Nanobody variants against a Dyadobacter DUF4160 protein

The target is a DUF4160 domain-containing protein from Dyadobacter.

Target sequence: MPELLRLFGLRFFFYSNDHRPPHVHVRSNDGEARFSINPVNCLENNGLKKQDLYLAEAIVETNKDEFLRKWSEFFKS

Starting nanobody, numbered sequentially along the chain: EVQLVESGGGLVQPGGSLRLSCAASGFTFRLYGLAWYRQAPGKGRELVAGIISSGIPRYADSVKGRFTISRDNAKNTLYLQMNSLRPEDTAVYYCAAQTLQISVTEKYEHWGQGTLVTVSS

Backbone model:
């Protein structure tokens, strides 16, 4: 499971065997959420607080080009 | 040369207020998330608050509603306004910077030397 970024107790990563359209997972002690990358949207939230979703969205937006590039490298798409 | 220099610590009575500052230099400030951590005697270092370049903050539950983190990207300065201080807030407070963009080649993480906050009668 490649970890992309860890910031303020939020962890951003891909699952190793995921083949769906590009997305990133965000995990905290409260749970996990999933974001699409282009456009950046919360696709699923399983326990993250609203404030953390807002923060995570901004972080994904800041890094979307690099996340897309790493997705392509990791999944050879 | 990377520097993070904290200031504003001191002795204050319970219920009082302090404002901490962290002056930063030697790195591209706007590319970093900024945070305050604290370490009480005999305890581990814990996150107090963090803030990204756009101003979106995250707070530890123990300080939510009492502390306010802010940043001034033009002045390369991070702030922590601490209100309604309690004895359990006594700690050394550290300024920290961590990259927001994983593609940059600058050092991943930087730390200040710390400033002591003592909350006591």
């Amino acid at each position: 499971m490649p970890e992309l970024l860890r910031l303020f107790g939020l962890r951003f990563f891909f699952y190793s065997n995921d083949h769906r359209p590009p997305h990133v997972h965000v995990r905290s002690n409260d749970g996990e959420a999933r974001f699409s990358i282009n456009p950046v949207n919360c696709l699923e939230n399983n326990g993250l607080k609203k404030q953390d979703l807002y923060l995570a969205e901004a972080i994904v937006e800041t890094n979307k080009d690099e996340f897309l590039r790493k997705w392509s490298e990791f999944f050879k798409s | 040369e990377v520097q993070l220099v904290e200031s504003g610590g001191g002795l204050v009575q319970p219920g009082g207020s302090l404002r901490l500052s962290c002056a930063a230099s030697g790195f591209t400030f706007r590319l970093y998330g900024l945070a305050w951590y604290r370490q009480a005697p005999g305890k581990g270092r814990e996150l107090v608050a963090g803030i990204i370049s756009s101003g979106i903050p995250r707070y530890a539950d123990s300080v939510k509603g009492r502390f306010t983190i802010s940043r001034d990207n033009a002045k390369n300065t991070l702030y922590l306004q601490m209100n309604s201080l309690r004895p359990e807030d006594t700690a050394v407070y550290y300024c920290a910077a961590q990259t927001l963009q994983i593609s940059v080649t600058e050092k991943y993480e930087h730390w200040g030397q710390g400033t002591l906050v003592t909350v006591s009668s």

Every structure here is a computed model, and every binding outcome is a prediction drawn from those models rather than a measurement.

Problem 1. The starting nanobody is the first baseline. In its CDR3, S103 rests against target E66, and Y108 grazes target L5 and R6. What do S103→Y and Y108→W do?

Solution. Predicted affinity is far lower. The candidate has no reliable pose, so contacts cannot show which edit is responsible.

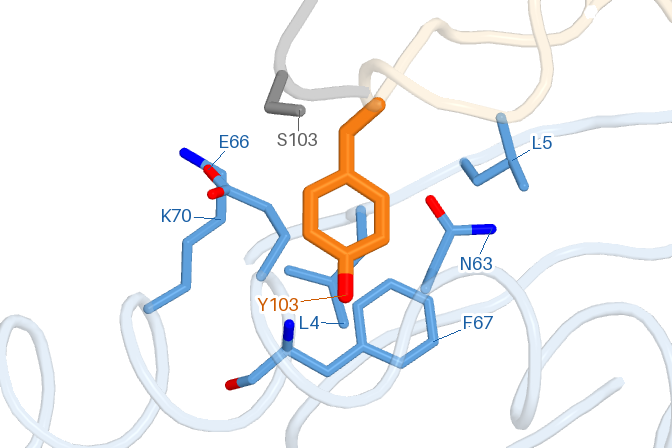
S103→Y overlaid on the baseline pose near target E66 and K70, with the old side chain gray, the new one orange and target residues blue. The close-ups each come from a single predicted structure, whose polar contacts are dashed; the discussion ignores those that don't recur across predictions.

Problem 2. In CDR2, G50 brushes target F8. Binder R58 hydrogen-bonds to the F8 backbone, lies against target F8, L10 and L55, and forms a salt bridge with target D52. How do G50→Y and R58→Y fare?

Solution. The pair underperforms badly in silico, with no dependable placement. Two added rings may crowd the area around target F8.

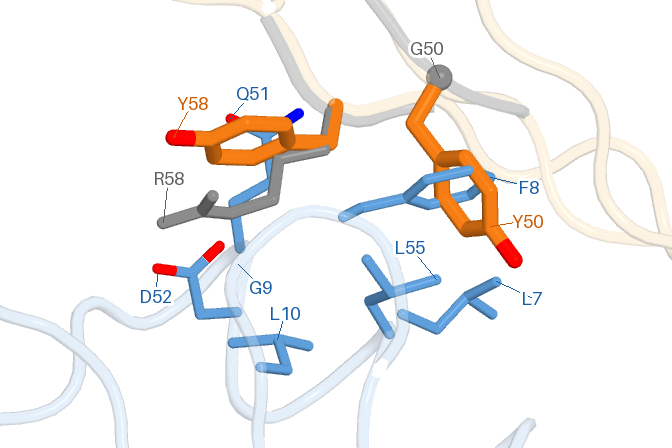
R58→Y and G50→Y overlaid on the baseline pose near target F8, D52 and L55.

Problem 3. Binder L34 grazes target F8, while Q98 contacts target L7 and hydrogen-bonds to the target R6 backbone. The backbones of binder L100 and I102 bond to target N63, and I102 nestles among target L4, L5, E66, F67 and K70. What follows from L34→M, Q98→E, L100→V and I102→P?

Solution. Predicted affinity is much lower, and the pose is uncertain. Proline is a plausible culprit, since it constrains the loop and lacks a backbone NH, but it is not tested alone.

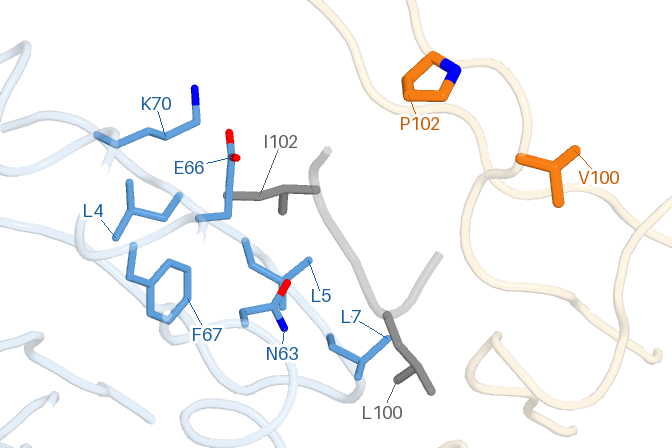
I102→P and L100→V overlaid on the baseline pose near target L5, L7, N63 and F67.

Problem 4. T99 in CDR3 makes no lasting contact with the target. Does T99→H matter?

Solution. The candidate outperforms the baseline in silico and replaces it. H99 makes no lasting contact either, so contacts leave the gain unexplained.

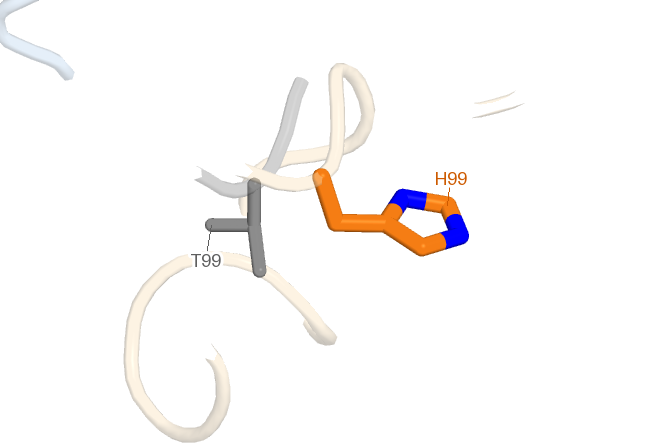
T99→H, with no target residue near enough to draw.

Problem 5. Binder L100 bonds through its backbone to target N63. What does L100→V do alone?

Solution. Predicted affinity is lower. V100 keeps the bond and meets target L7 and T62, but binder I56 loses target Y54. The branched valine may shift how the nanobody sits.

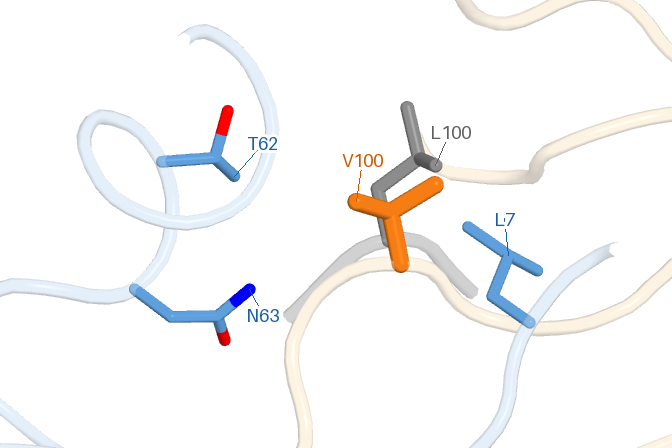
L100→V beside target L7, T62 and N63.

Problem 6. Binder P57 skims target Q51, Q98 engages target R6 and L7, L100 bonds to target N63, and Y108 now has no steady partner. How do P57→T, Q98→E, L100→V and Y108→R perform together?

Solution. Predicted affinity is higher, and all four edits enter the baseline. T57 hydrogen-bonds to target Q51 through backbone and side chain. E98 lies against target F8 and bonds to its backbone, V100 adds target L7 and I59, and R108 grazes target L5. The new hydrogen bonds plausibly help, a carboxylate being a good partner for a backbone NH, though no single edit can be credited.

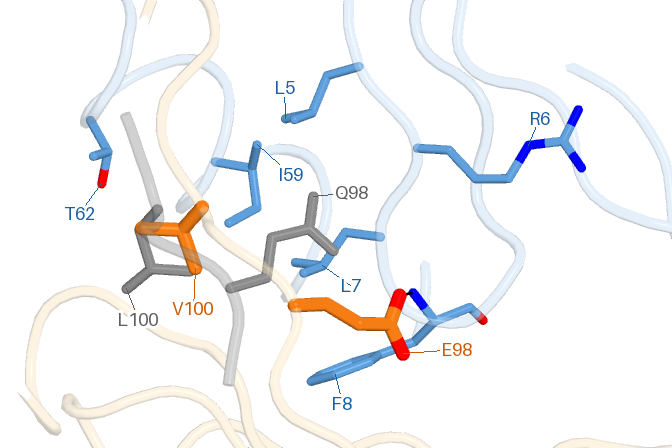
L100→V and Q98→E beside target R6, L7, F8 and I59.

Problem 7. Binder I52 touches target F8, L55 and I59, and E98 bonds to the F8 backbone. What happens with I52→L and E98→I?

Solution. The candidate underperforms by a wide margin in silico. L52 retains only target L55, while I98 touches target L7 and F8 but cannot make the hydrogen bond. Either loss could contribute.

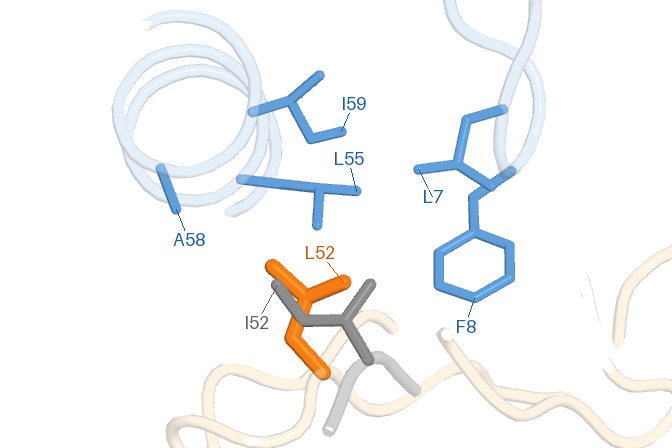
I52→L beside target F8, L55 and I59.

Problem 8. Binder R58 still bonds to the target F8 backbone, pairs with target D52, and touches target L10 and L55. What is the effect of R58→G?

Solution. Predicted affinity is far lower, and no trustworthy pose emerges. Removing the side chain probably leaves a gap over target L55, and glycine may also loosen CDR2.

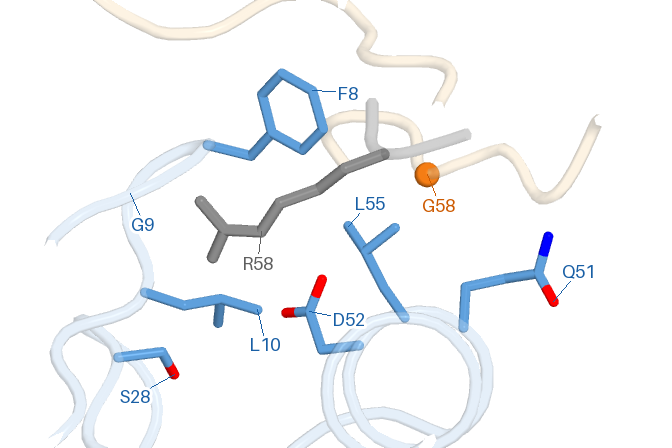
R58→G beside target F8, L10, D52 and L55.

Problem 9. Binder I56 sits against Y54 and L55 on a target helix, and E98 holds the target F8 backbone. How do I56→F and E98→V compare?

Solution. In silico, they underperform heavily. F56 adds target A58, but V98 touches only target L7, and binder I52 and V100 both lose target I59. The missing hydrogen bond may be costly, or the larger ring may push its neighbors off the helix.

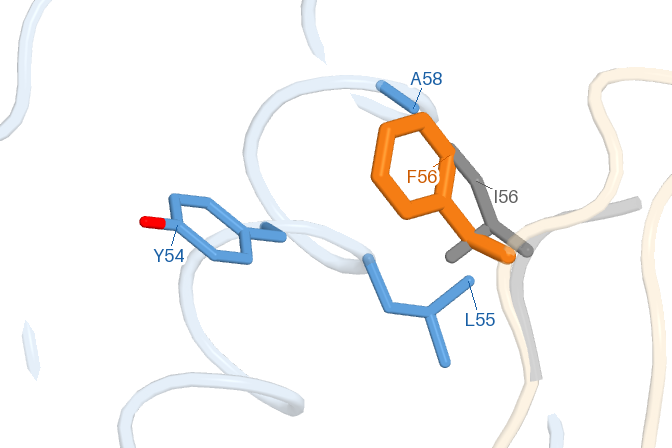
I56→F beside target Y54, L55 and A58.

Problem 10. Binder S103 now both touches and hydrogen-bonds to target E66. What does S103→H change?

Solution. Predicted affinity is about level, and the baseline stays. H103 touches E66 without the bond, suggesting that the bond adds little.

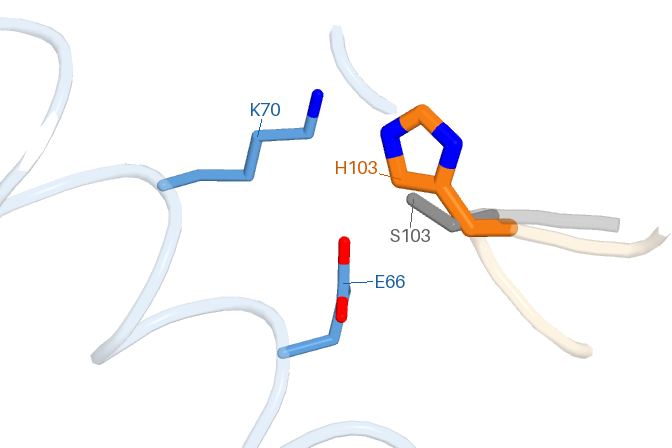
S103→H beside target E66 and K70.

Problem 11. Binder G50 and I51 brush target F8, I52 contacts target F8, L55 and I59, and S103 bonds to target E66. What comes of G50→E, I51→R, I52→L and S103→K?

Solution. The result is much lower predicted affinity. E50 presses on target F8, while binder A35, L47 and L52 lose that ring. R51 has no steady partner, and K103 touches target E66. A charge may be disrupting the nonpolar cradle around F8, though the edits are not separated.

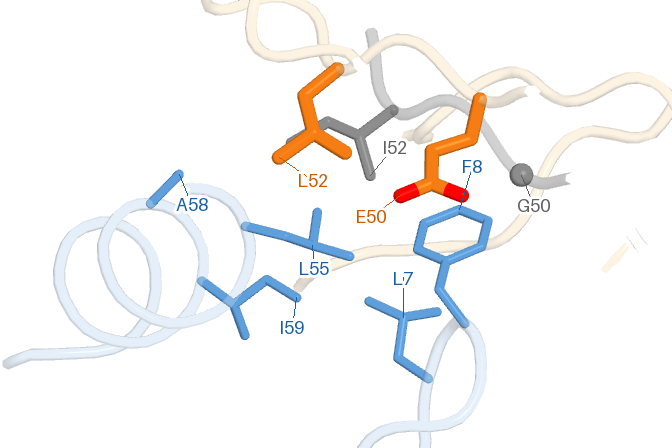
I52→L and G50→E beside target F8, L55 and I59.

Problem 12. Binder R58 engages target F8, L10, D52 and L55, and S103 bonds to target E66. Where do R58→V and S103→R rank?

Solution. This candidate outperforms in silico and becomes the baseline. V58 gives up the salt bridge and hydrogen bond, and fits against target Q51 and L55. R103 lies on acidic target E66, though near the like charge of target R69. Valine may supply packing that glycine cannot, but either edit could drive the gain.

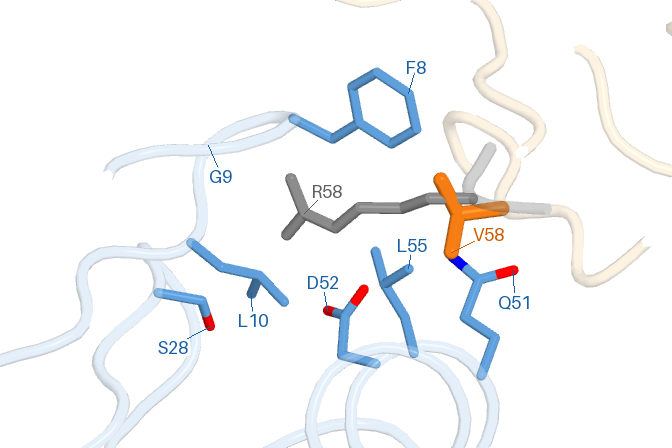
R58→V beside target Q51, D52 and L55.

Problem 13. Binder T57 now only grazes target Q51, as R108 does target L5. Binder E98 bonds to target F8, and V100 contacts target L7, I59 and N63. What do T57→S, E98→W, V100→M and R108→M yield?

Solution. Predicted affinity ends up far lower. S57 and M108 remain peripheral, W98 covers target L7 and F8 without the hydrogen bond, and M100 loses L7. Every candidate that replaces E98 fares poorly, which points to its bond, although each carries other edits.

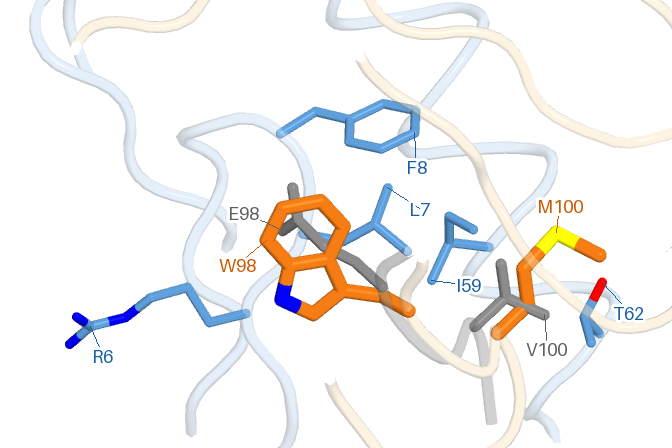
V100→M and E98→W beside target L7, F8 and I59.

Problem 14. Binder Q101 lightly touches target L5 and N63. How does Q101→N fare?

Solution. It roughly ties in silico and is not kept. The shorter amide only skims target L5, T62 and N63, so it probably contributes little.

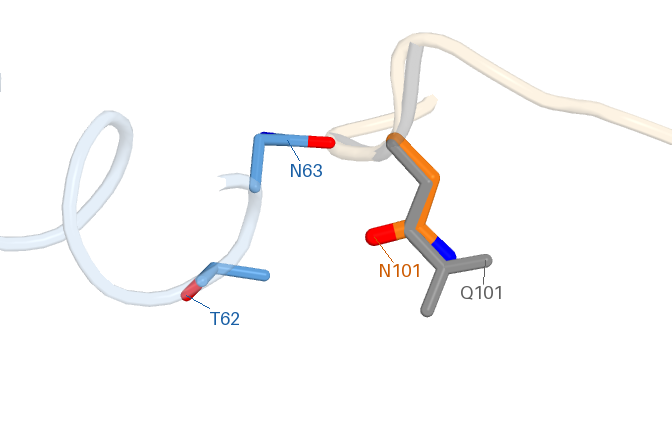
Q101→N beside target T62 and N63.

Problem 15. With binder Q101 still grazing target L5 and N63, what does Q101→R do?

Solution. Predicted affinity is essentially unchanged, so glutamine stays. R101 leans on target T62, but the position seems indifferent among these polar side chains.

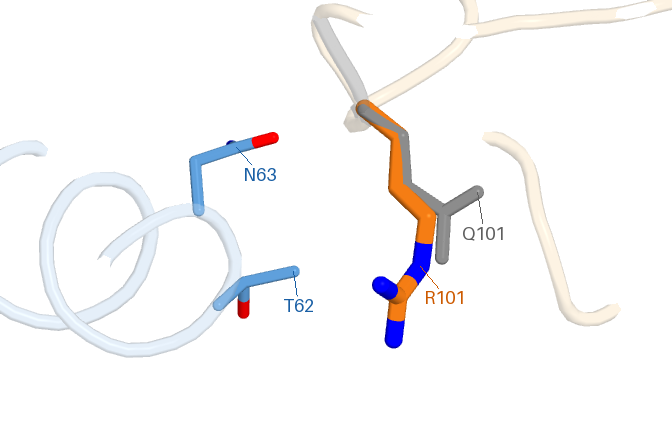
Q101→R beside target T62 and N63.

Problem 16. Binder I102 sits among target L4, L5, N63, E66 and F67, with a backbone bond to N63. What about I102→V?

Solution. The candidate performs much like the baseline in silico, and isoleucine stays. V102 keeps the bond and trades target L5 for K70, so the site apparently accepts either branched side chain.

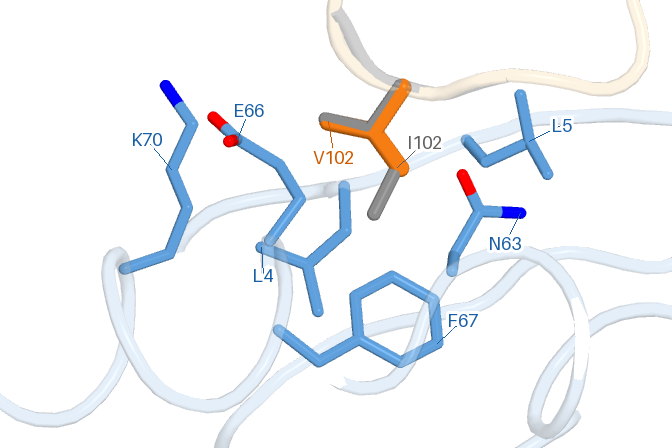
I102→V beside target L4, L5, N63, F67 and K70.

Candidate 12 is the best overall, with a confidently modeled interface and far higher predicted affinity than the start. It carries P57→T, R58→V, Q98→E, T99→H, L100→V, S103→R and Y108→R.

Final sequence: EVQLVESGGGLVQPGGSLRLSCAASGFTFRLYGLAWYRQAPGKGRELVAGIISSGITVYADSVKGRFTISRDNAKNTLYLQMNSLRPEDTAVYYCAAEHVQIRVTEKREHWGQGTLVTVSS

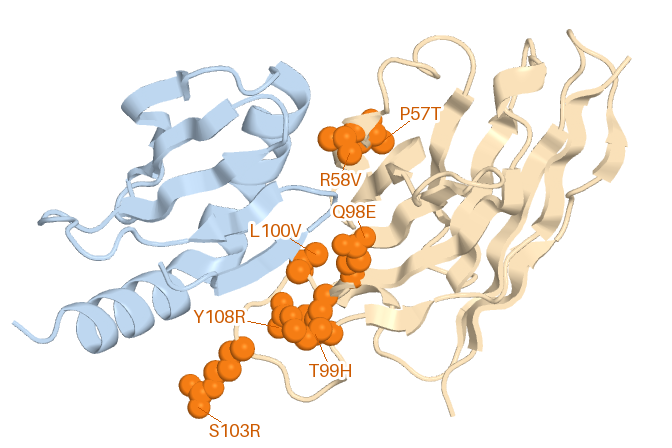
The final complex, with the target pale blue, the nanobody pale orange and side chains that differ from the start as orange spheres.

The predictions favor a largely nonpolar grip on this target. Binder A35, L47 and I52 surround target F8, while binder I52, I56 and V58 cover target L55. In CDR3, V100 spans target L7 and I59, though it is favored only alongside other edits, and isoleucine or valine at 102 fits against target L4 and F67.

The favored polar links run from binder E98 to the target F8 backbone, from the backbones of binder 100 and 102 to target N63, from the binder Y59 backbone to target Q51, and from binder D61 to target K49. Histidine is preferred to threonine at binder 99 for no evident reason, while 101 and 103 tolerate several polar residues. The predictions argue against glycine at binder 58 and, from combined edits only, against bulk or charge at 50, leucine at 52, nonpolar residues at 98 and proline at 102.